Designing a minibinder against an SMI1/KNR4 family protein

The starting design is a 67-residue minibinder that lays two helices against its target, an SMI1/KNR4 family protein from Actinomycetes. All structures and binding effects described here are computed, and none has been measured.

Target sequence: MTPEGGSPVERADPLAVLRRWEAQQGRRLVDPSLAAWDDLDSEAVLRARSAWGPAVPSGTRYWSRRRYLSFGPDGAPERLIEVQLLSAHQPSLRARHSDLLVAGSLGECFWVYALTSTSGGDVHLRTLQDPAGSAWDPAAPGGAASDHDPLWVLPLSRVSARPVLLRAA

Starting design: MSKLSRREKRRLRRKKFLKKFMKKVRKIYEKDIEKAKNAGDKELLKEIEDEYESIKRLYRIAMKRLE

Folding the sequences together gives this model.
């Protein structure tokens, strides 16, 4: 028994779990941070910017924080995905200023994937499309008031999407 | 006049969201810029001003797409 817990896919790598799920949906999930060279954007980001315009962030800082792109079978970008790993006890979605602006700008192409893991290693996935246009109340800022980049908080109970069970295998 | 499609309702919500959001963000940055000026911290002031300009540019892009 390893002291590090279960399989790397179940504990530390939401990308592998989500890549499998996206493939089952007919999409190809890409982590742009894995293909970037120094300060250059990856090809995936450049394609997304070509299709969706300058609202798509550039730079490695944005993409290194669990932001992914998902492409359809024709190679066109379909989703910009912000992945959030949430606590099973009090799960809440979080966003910074730049996240909210991207969400508002990309509308239905912007998605939040909320992952909640269980002690048995299974993962529950909730997807939230177009949070700026559907679920989030902009009058309800959260987090510490002393930050000039405050966290906006939305309890997961306010998200109507049904959870999907993702098995590690 | 009073009948809105699901897509138009979402667009209006995004527009309201961004306007309320930017109103709060402006107050935060203007306060922090004033603090940095009063402290005489030129490097911090530039960092805050650069961040604010980036946020304002993203806001203009977002509002243009919603029209």

On binder helix 1, Phe17, Leu18 and Phe21 cover a largely hydrophobic target patch around Leu100 and Leu101, while Arg10 and Arg14 form salt bridges with target Glu108 and Asp130, respectively. Helix 2 brings Ile55, Leu58 and Tyr59 against target Leu101, and Ala62 and Arg65 against target Ser105. Each variant is compared with the parent, meaning the best design so far.

1. Leu66Asn, on helix 2, makes predicted binding much stronger. Leucine only grazes target Gly104, whereas the asparagine amide hydrogen-bonds to its backbone. Binder Arg10 also gains hydrogen bonds to the backbone of target Gln129 and Asp130, so the benefit may be partly indirect. This variant becomes the parent.

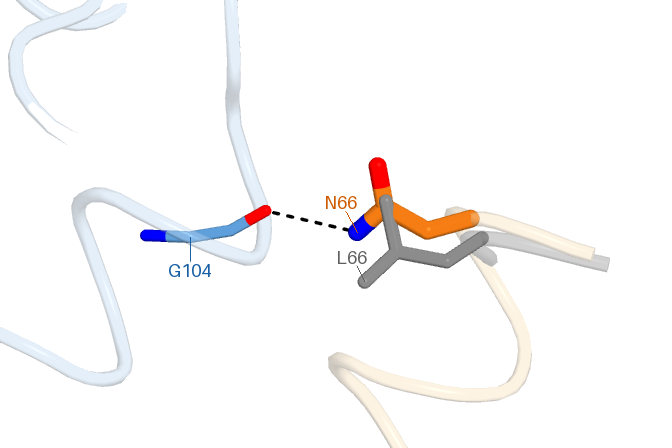
Leu66Asn beside target Gly104, with the old side chain in gray, the new one in orange and target residues in blue. These views use one predicted model apiece and draw its polar contacts as dashes; the text goes by what most predictions agree on, which may be fewer bonds.

2. Ala62Gln, on helix 2, brings a large predicted loss. The alanine methyl group rests against target Ser105, and with glutamine the calculation finds no reliable placement for the binder. The longer side chain probably lacks room, and alanine stays.

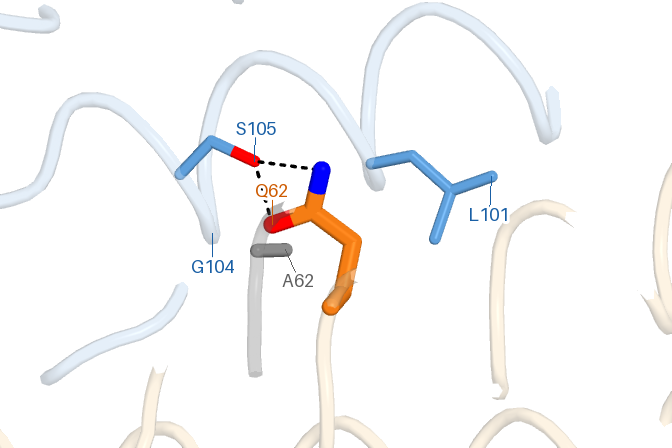
Ala62Gln with target Leu101, Gly104 and Ser105.

3. Ala62Arg is strongly disfavored by the calculation. The fit of alanine against target Ser105 again gives way to an uncertain binding arrangement. Since neutral glutamine and charged arginine fare alike, size is a likelier cause than charge.

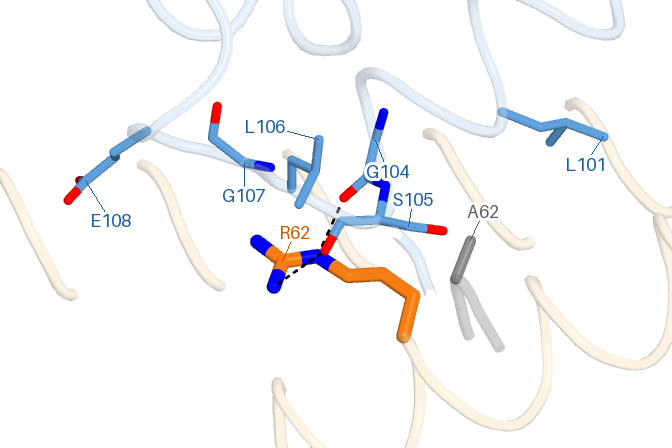
Ala62Arg with target Leu101 and the stretch from Gly104 to Glu108.

4. Asp32Ala, on helix 1, gives a predicted gain. Aspartate only brushes target Ser146, Asp147 and His148, while alanine settles against His148. Removing a negative charge near the target's Asp147 may also relieve repulsion. The change is carried forward.

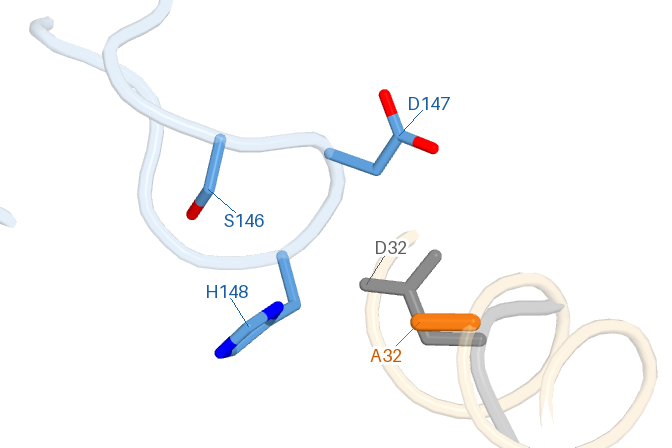
Asp32Ala near target Ser146, Asp147 and His148.

5. Arg13Ala, on helix 1, leaves predicted binding about the same. Both residues touch target Gly133, so this contact does not seem to need a long, charged side chain. Binder Ala32 loses its contact with target His148 at no evident net cost. The parent is retained.

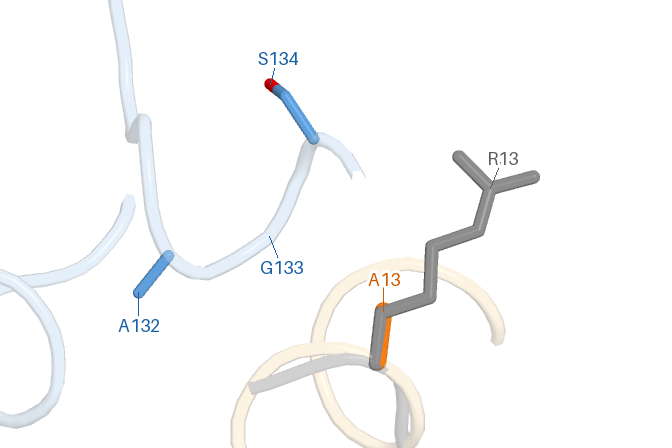
Arg13Ala beside target Ala132, Gly133 and Ser134.

6. Lys20Gly, on helix 1, is neither favored nor disfavored by the calculation. Lysine forms a salt bridge with target Asp137, and glycine makes no lasting contact. The bridge apparently adds little, as is common when water competes for charged groups. The parent keeps lysine.

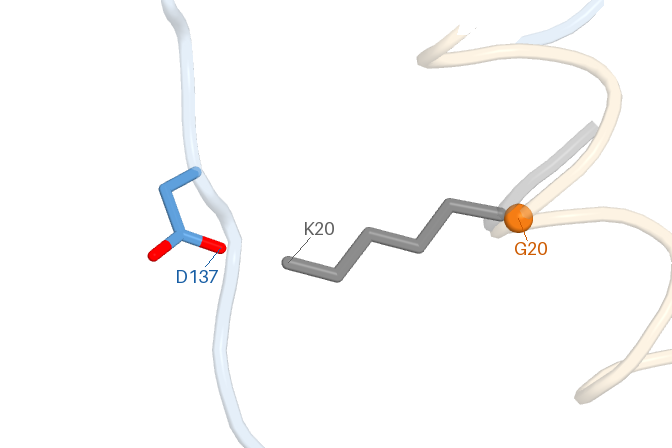
Lys20Gly with target Asp137.

7. With Ala62Tyr, predicted binding is much weaker. Once an aromatic ring replaces the methyl group against target Ser105, the binder has no well-defined position. Amide, basic and aromatic replacements now agree, suggesting a space that admits only a small residue.

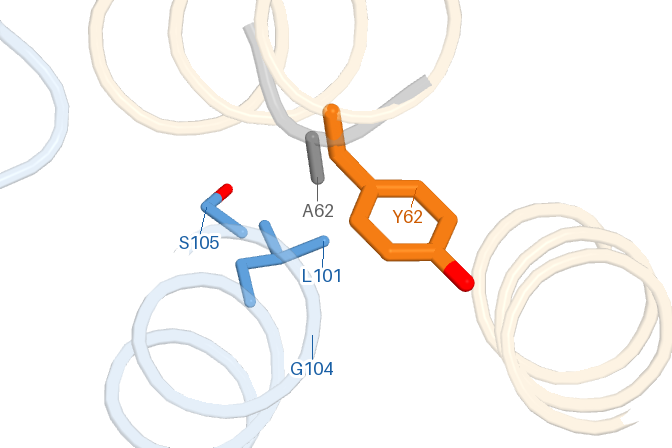
Ala62Tyr with target Leu101, Gly104 and Ser105.

8. Arg65Met, on helix 2, makes little predicted difference. Arginine hydrogen-bonds to the backbone of target Trp52 and Ser105 and lies against Ala55 and Ser105. Methionine keeps only the packing against Ser105, so the hydrogen bonds may barely repay the cost of taking arginine out of water. The change is not kept.

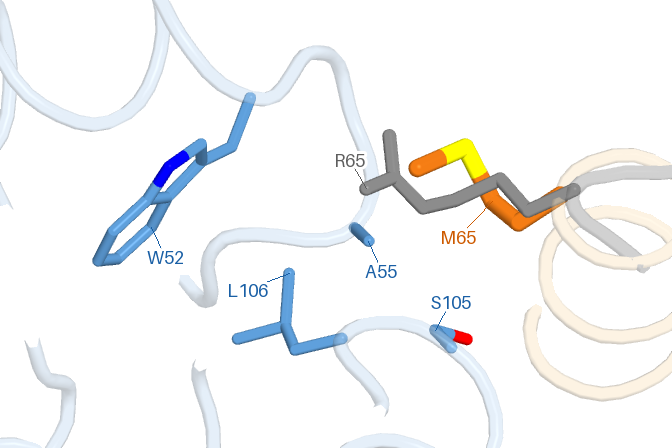
Arg65Met among target Trp52, Ala55, Ser105 and Leu106.

9. Arg14Tyr, on helix 1, produces a large predicted loss. Arginine fits among target Gly104, Gly107, Ala132 and Gly133 and pairs its charge with Asp130. Tyrosine instead hydrogen-bonds to the backbone of target Leu101 and touches Gly104 and Ser105, with the binder sitting differently. Arginine plausibly anchors the original orientation, and it stays.

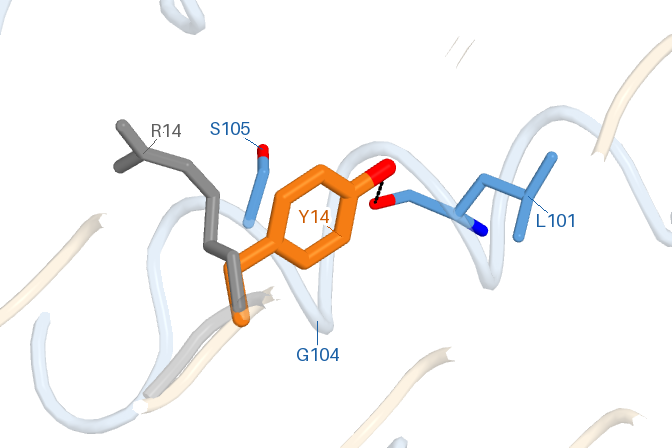
Arg14Tyr with target Leu101, Gly104 and Ser105, the old binder superimposed on the new pose.

10. Ile55Leu, on helix 2, is neutral in the calculation. Both isomers contact target His97, Ser98 and Leu101, which suggests that this surface accepts either branching pattern in a hydrophobic side chain of this size. Isoleucine remains.

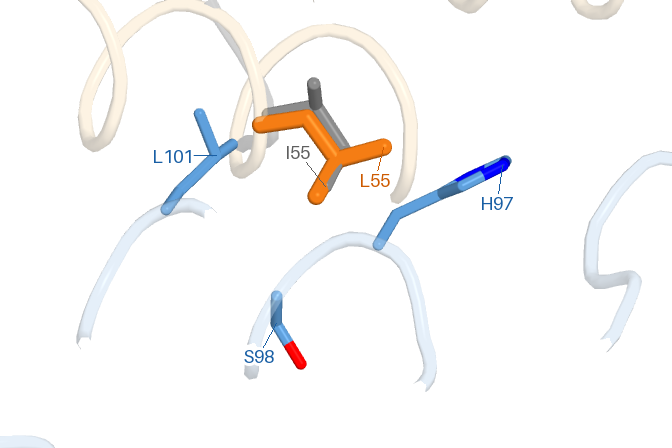
Ile55Leu against target His97, Ser98 and Leu101.

11. Lys20Asn yields no clear predicted gain or loss. The salt bridge to target Asp137 disappears, and asparagine finds no stable partner on the target. As with glycine, the bridge looks dispensable, and the parent stands.

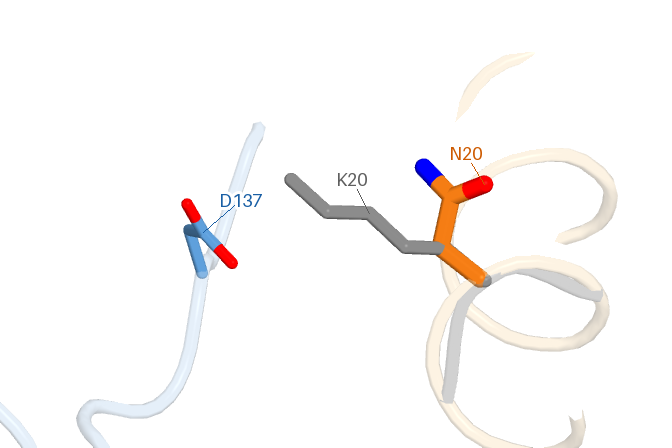
Lys20Asn with target Asp137.

12. After Lys35Arg, on helix 1, predicted binding is essentially unchanged. Arginine preserves the salt bridge to target Asp147 and adds packing against it, while binder Lys24 gains a bridge to target Asp137. Extra contacts need not improve a design, and this change is set aside.

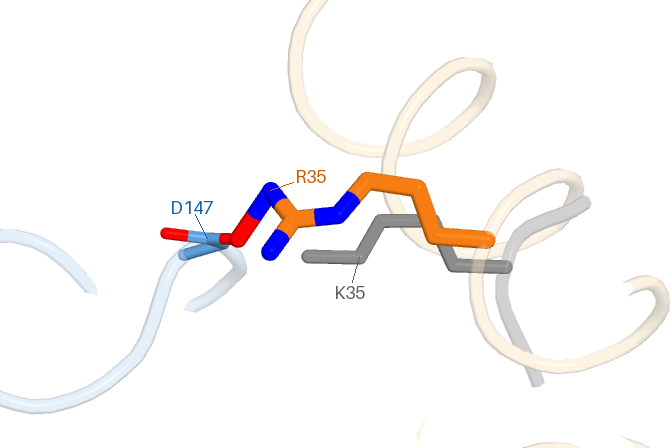
Lys35Arg with target Asp147.

13. Lys20Glu leaves predicted binding level with the parent's. Glutamate loses the bridge to target Asp137 and makes no persistent contact. Even charge reversal is tolerated, perhaps because the side chain can turn toward solvent. Lysine is retained.

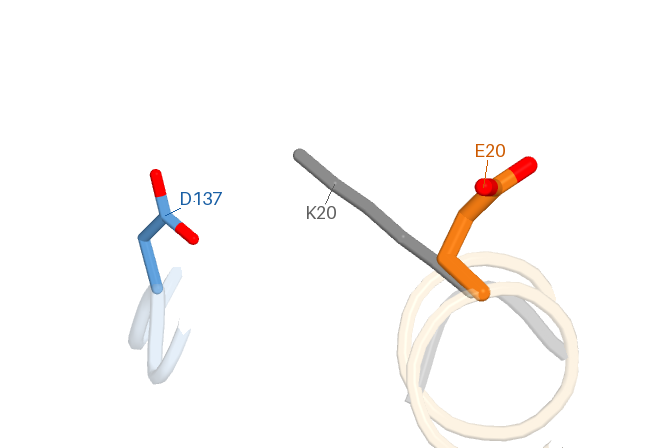
Lys20Glu with target Asp137.

14. Ile28Met, on helix 1, has no appreciable predicted effect. Methionine keeps the contacts with target Pro150 and Trp152 but exchanges His148 for Pro141. This looks like an even trade in packing, and the parent is unchanged.

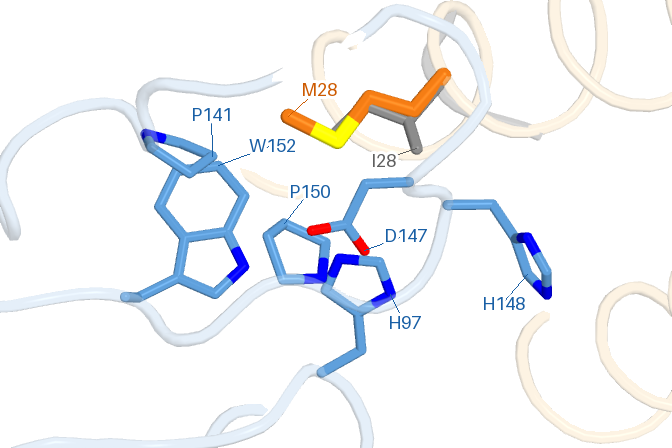
Ile28Met with target residues including Pro141, His148, Pro150 and Trp152.

15. Arg10Tyr, on helix 1, comes out about even in the calculation. Arginine forms a salt bridge with target Asp130 and hydrogen-bonds to Ser134 and the backbone of Gln129 and Asp130. Tyrosine instead lies against target Asp130 and Gly133, and binder Lys24 gains a bridge to target Asp137. These contacts may offset the lost polar network, but the change is not adopted.

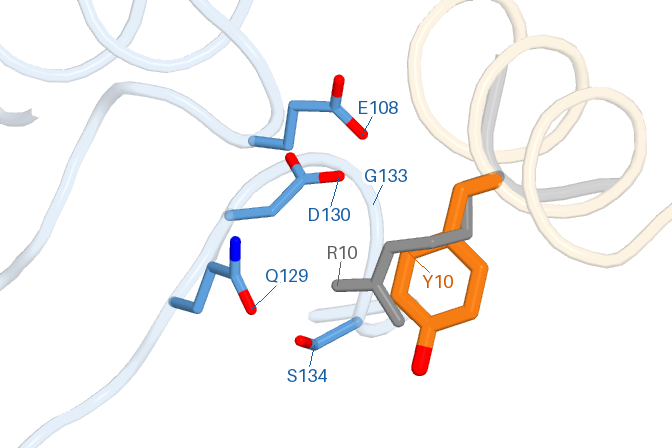
Arg10Tyr among target Glu108, Gln129, Asp130, Gly133 and Ser134.

16. Arg14Glu is heavily disfavored by the calculation. An acid replaces the arginine that pairs with target Asp130, and no dependable complex emerges. Repulsion probably contributes, but neutral tyrosine also fares badly, so the shared cause is more likely the loss of arginine's charge and fit.

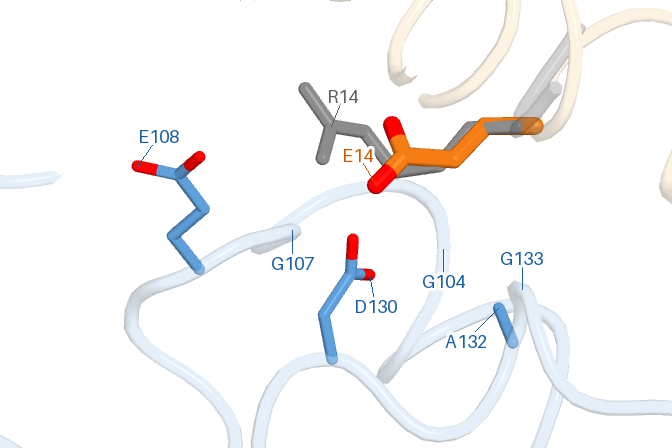
Arg14Glu among target Gly104, Gly107, Glu108, Asp130, Ala132 and Gly133.

17. With Arg13Glu, predicted binding is stronger. Glutamate keeps the contact with target Gly133 and also reaches Ala135. Elsewhere, binder Phe17 meets target Trp136, Lys24 bridges to target Asp137, and the Ala62 backbone hydrogen-bonds to target Ser105, while Leu18 leaves target Leu101. Alanine at position 13 makes no difference, so removing arginine seems insufficient, and the Lys24 bridge also appears in variants without a gain. The Ala135 contact or a small resettling of the interface may be responsible, though the contacts do not single out a cause. The change is kept.

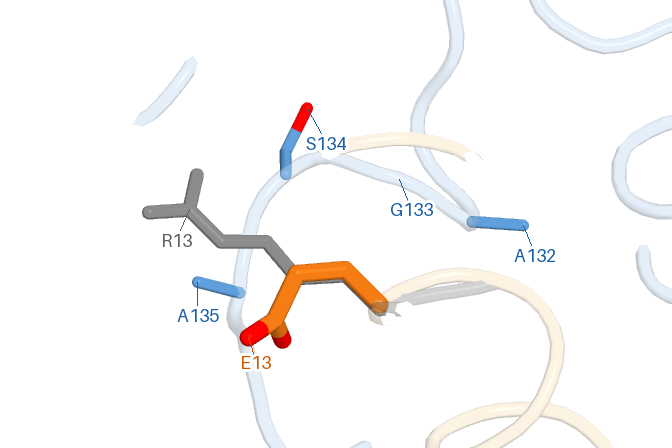
Arg13Glu beside target Ala132, Gly133, Ser134 and Ala135.

The best design combines Leu66Asn, Asp32Ala and Arg13Glu. Its predicted binding is much stronger than that of the starting design, and its interface is modelled with confidence.

Final design: MSKLSRREKRRLERKKFLKKFMKKVRKIYEKAIEKAKNAGDKELLKEIEDEYESIKRLYRIAMKRNE

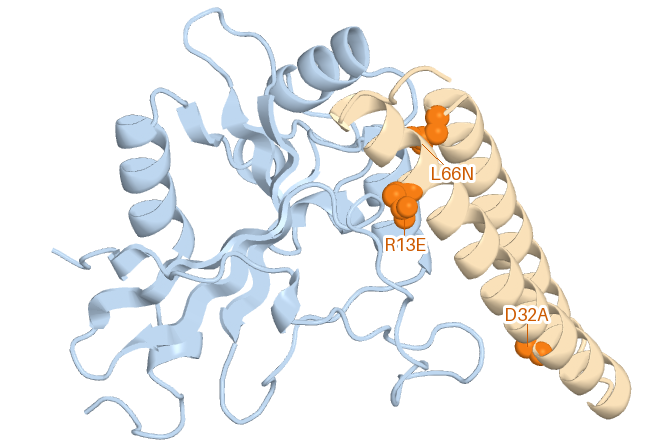
The final complex, with the target in pale blue, the binder in pale orange and the side chains that differ from the start as orange spheres.

Against this target, the predictions most clearly favor arginine at binder position 14, paired with target Asp130, and a small residue, alanine, at position 62 against target Ser105. They also favor asparagine at 66 to bond with the backbone of target Gly104, alanine over aspartate at 32 beside target His148, and glutamate at 13 by the target loop around Gly133.

The modelled hydrophobic core places binder Phe17, Phe21, Ile55, Leu58 and Tyr59 around target Leu100 and Leu101, although only position 55 among these is tested. Similar hydrophobic residues serve equally well at 28 and 55, and positions 10, 20, 35 and 65 tolerate the replacements tried. The predictions argue against adding bulk at position 62 and against exchanging Arg14 for an aromatic or acidic side chain.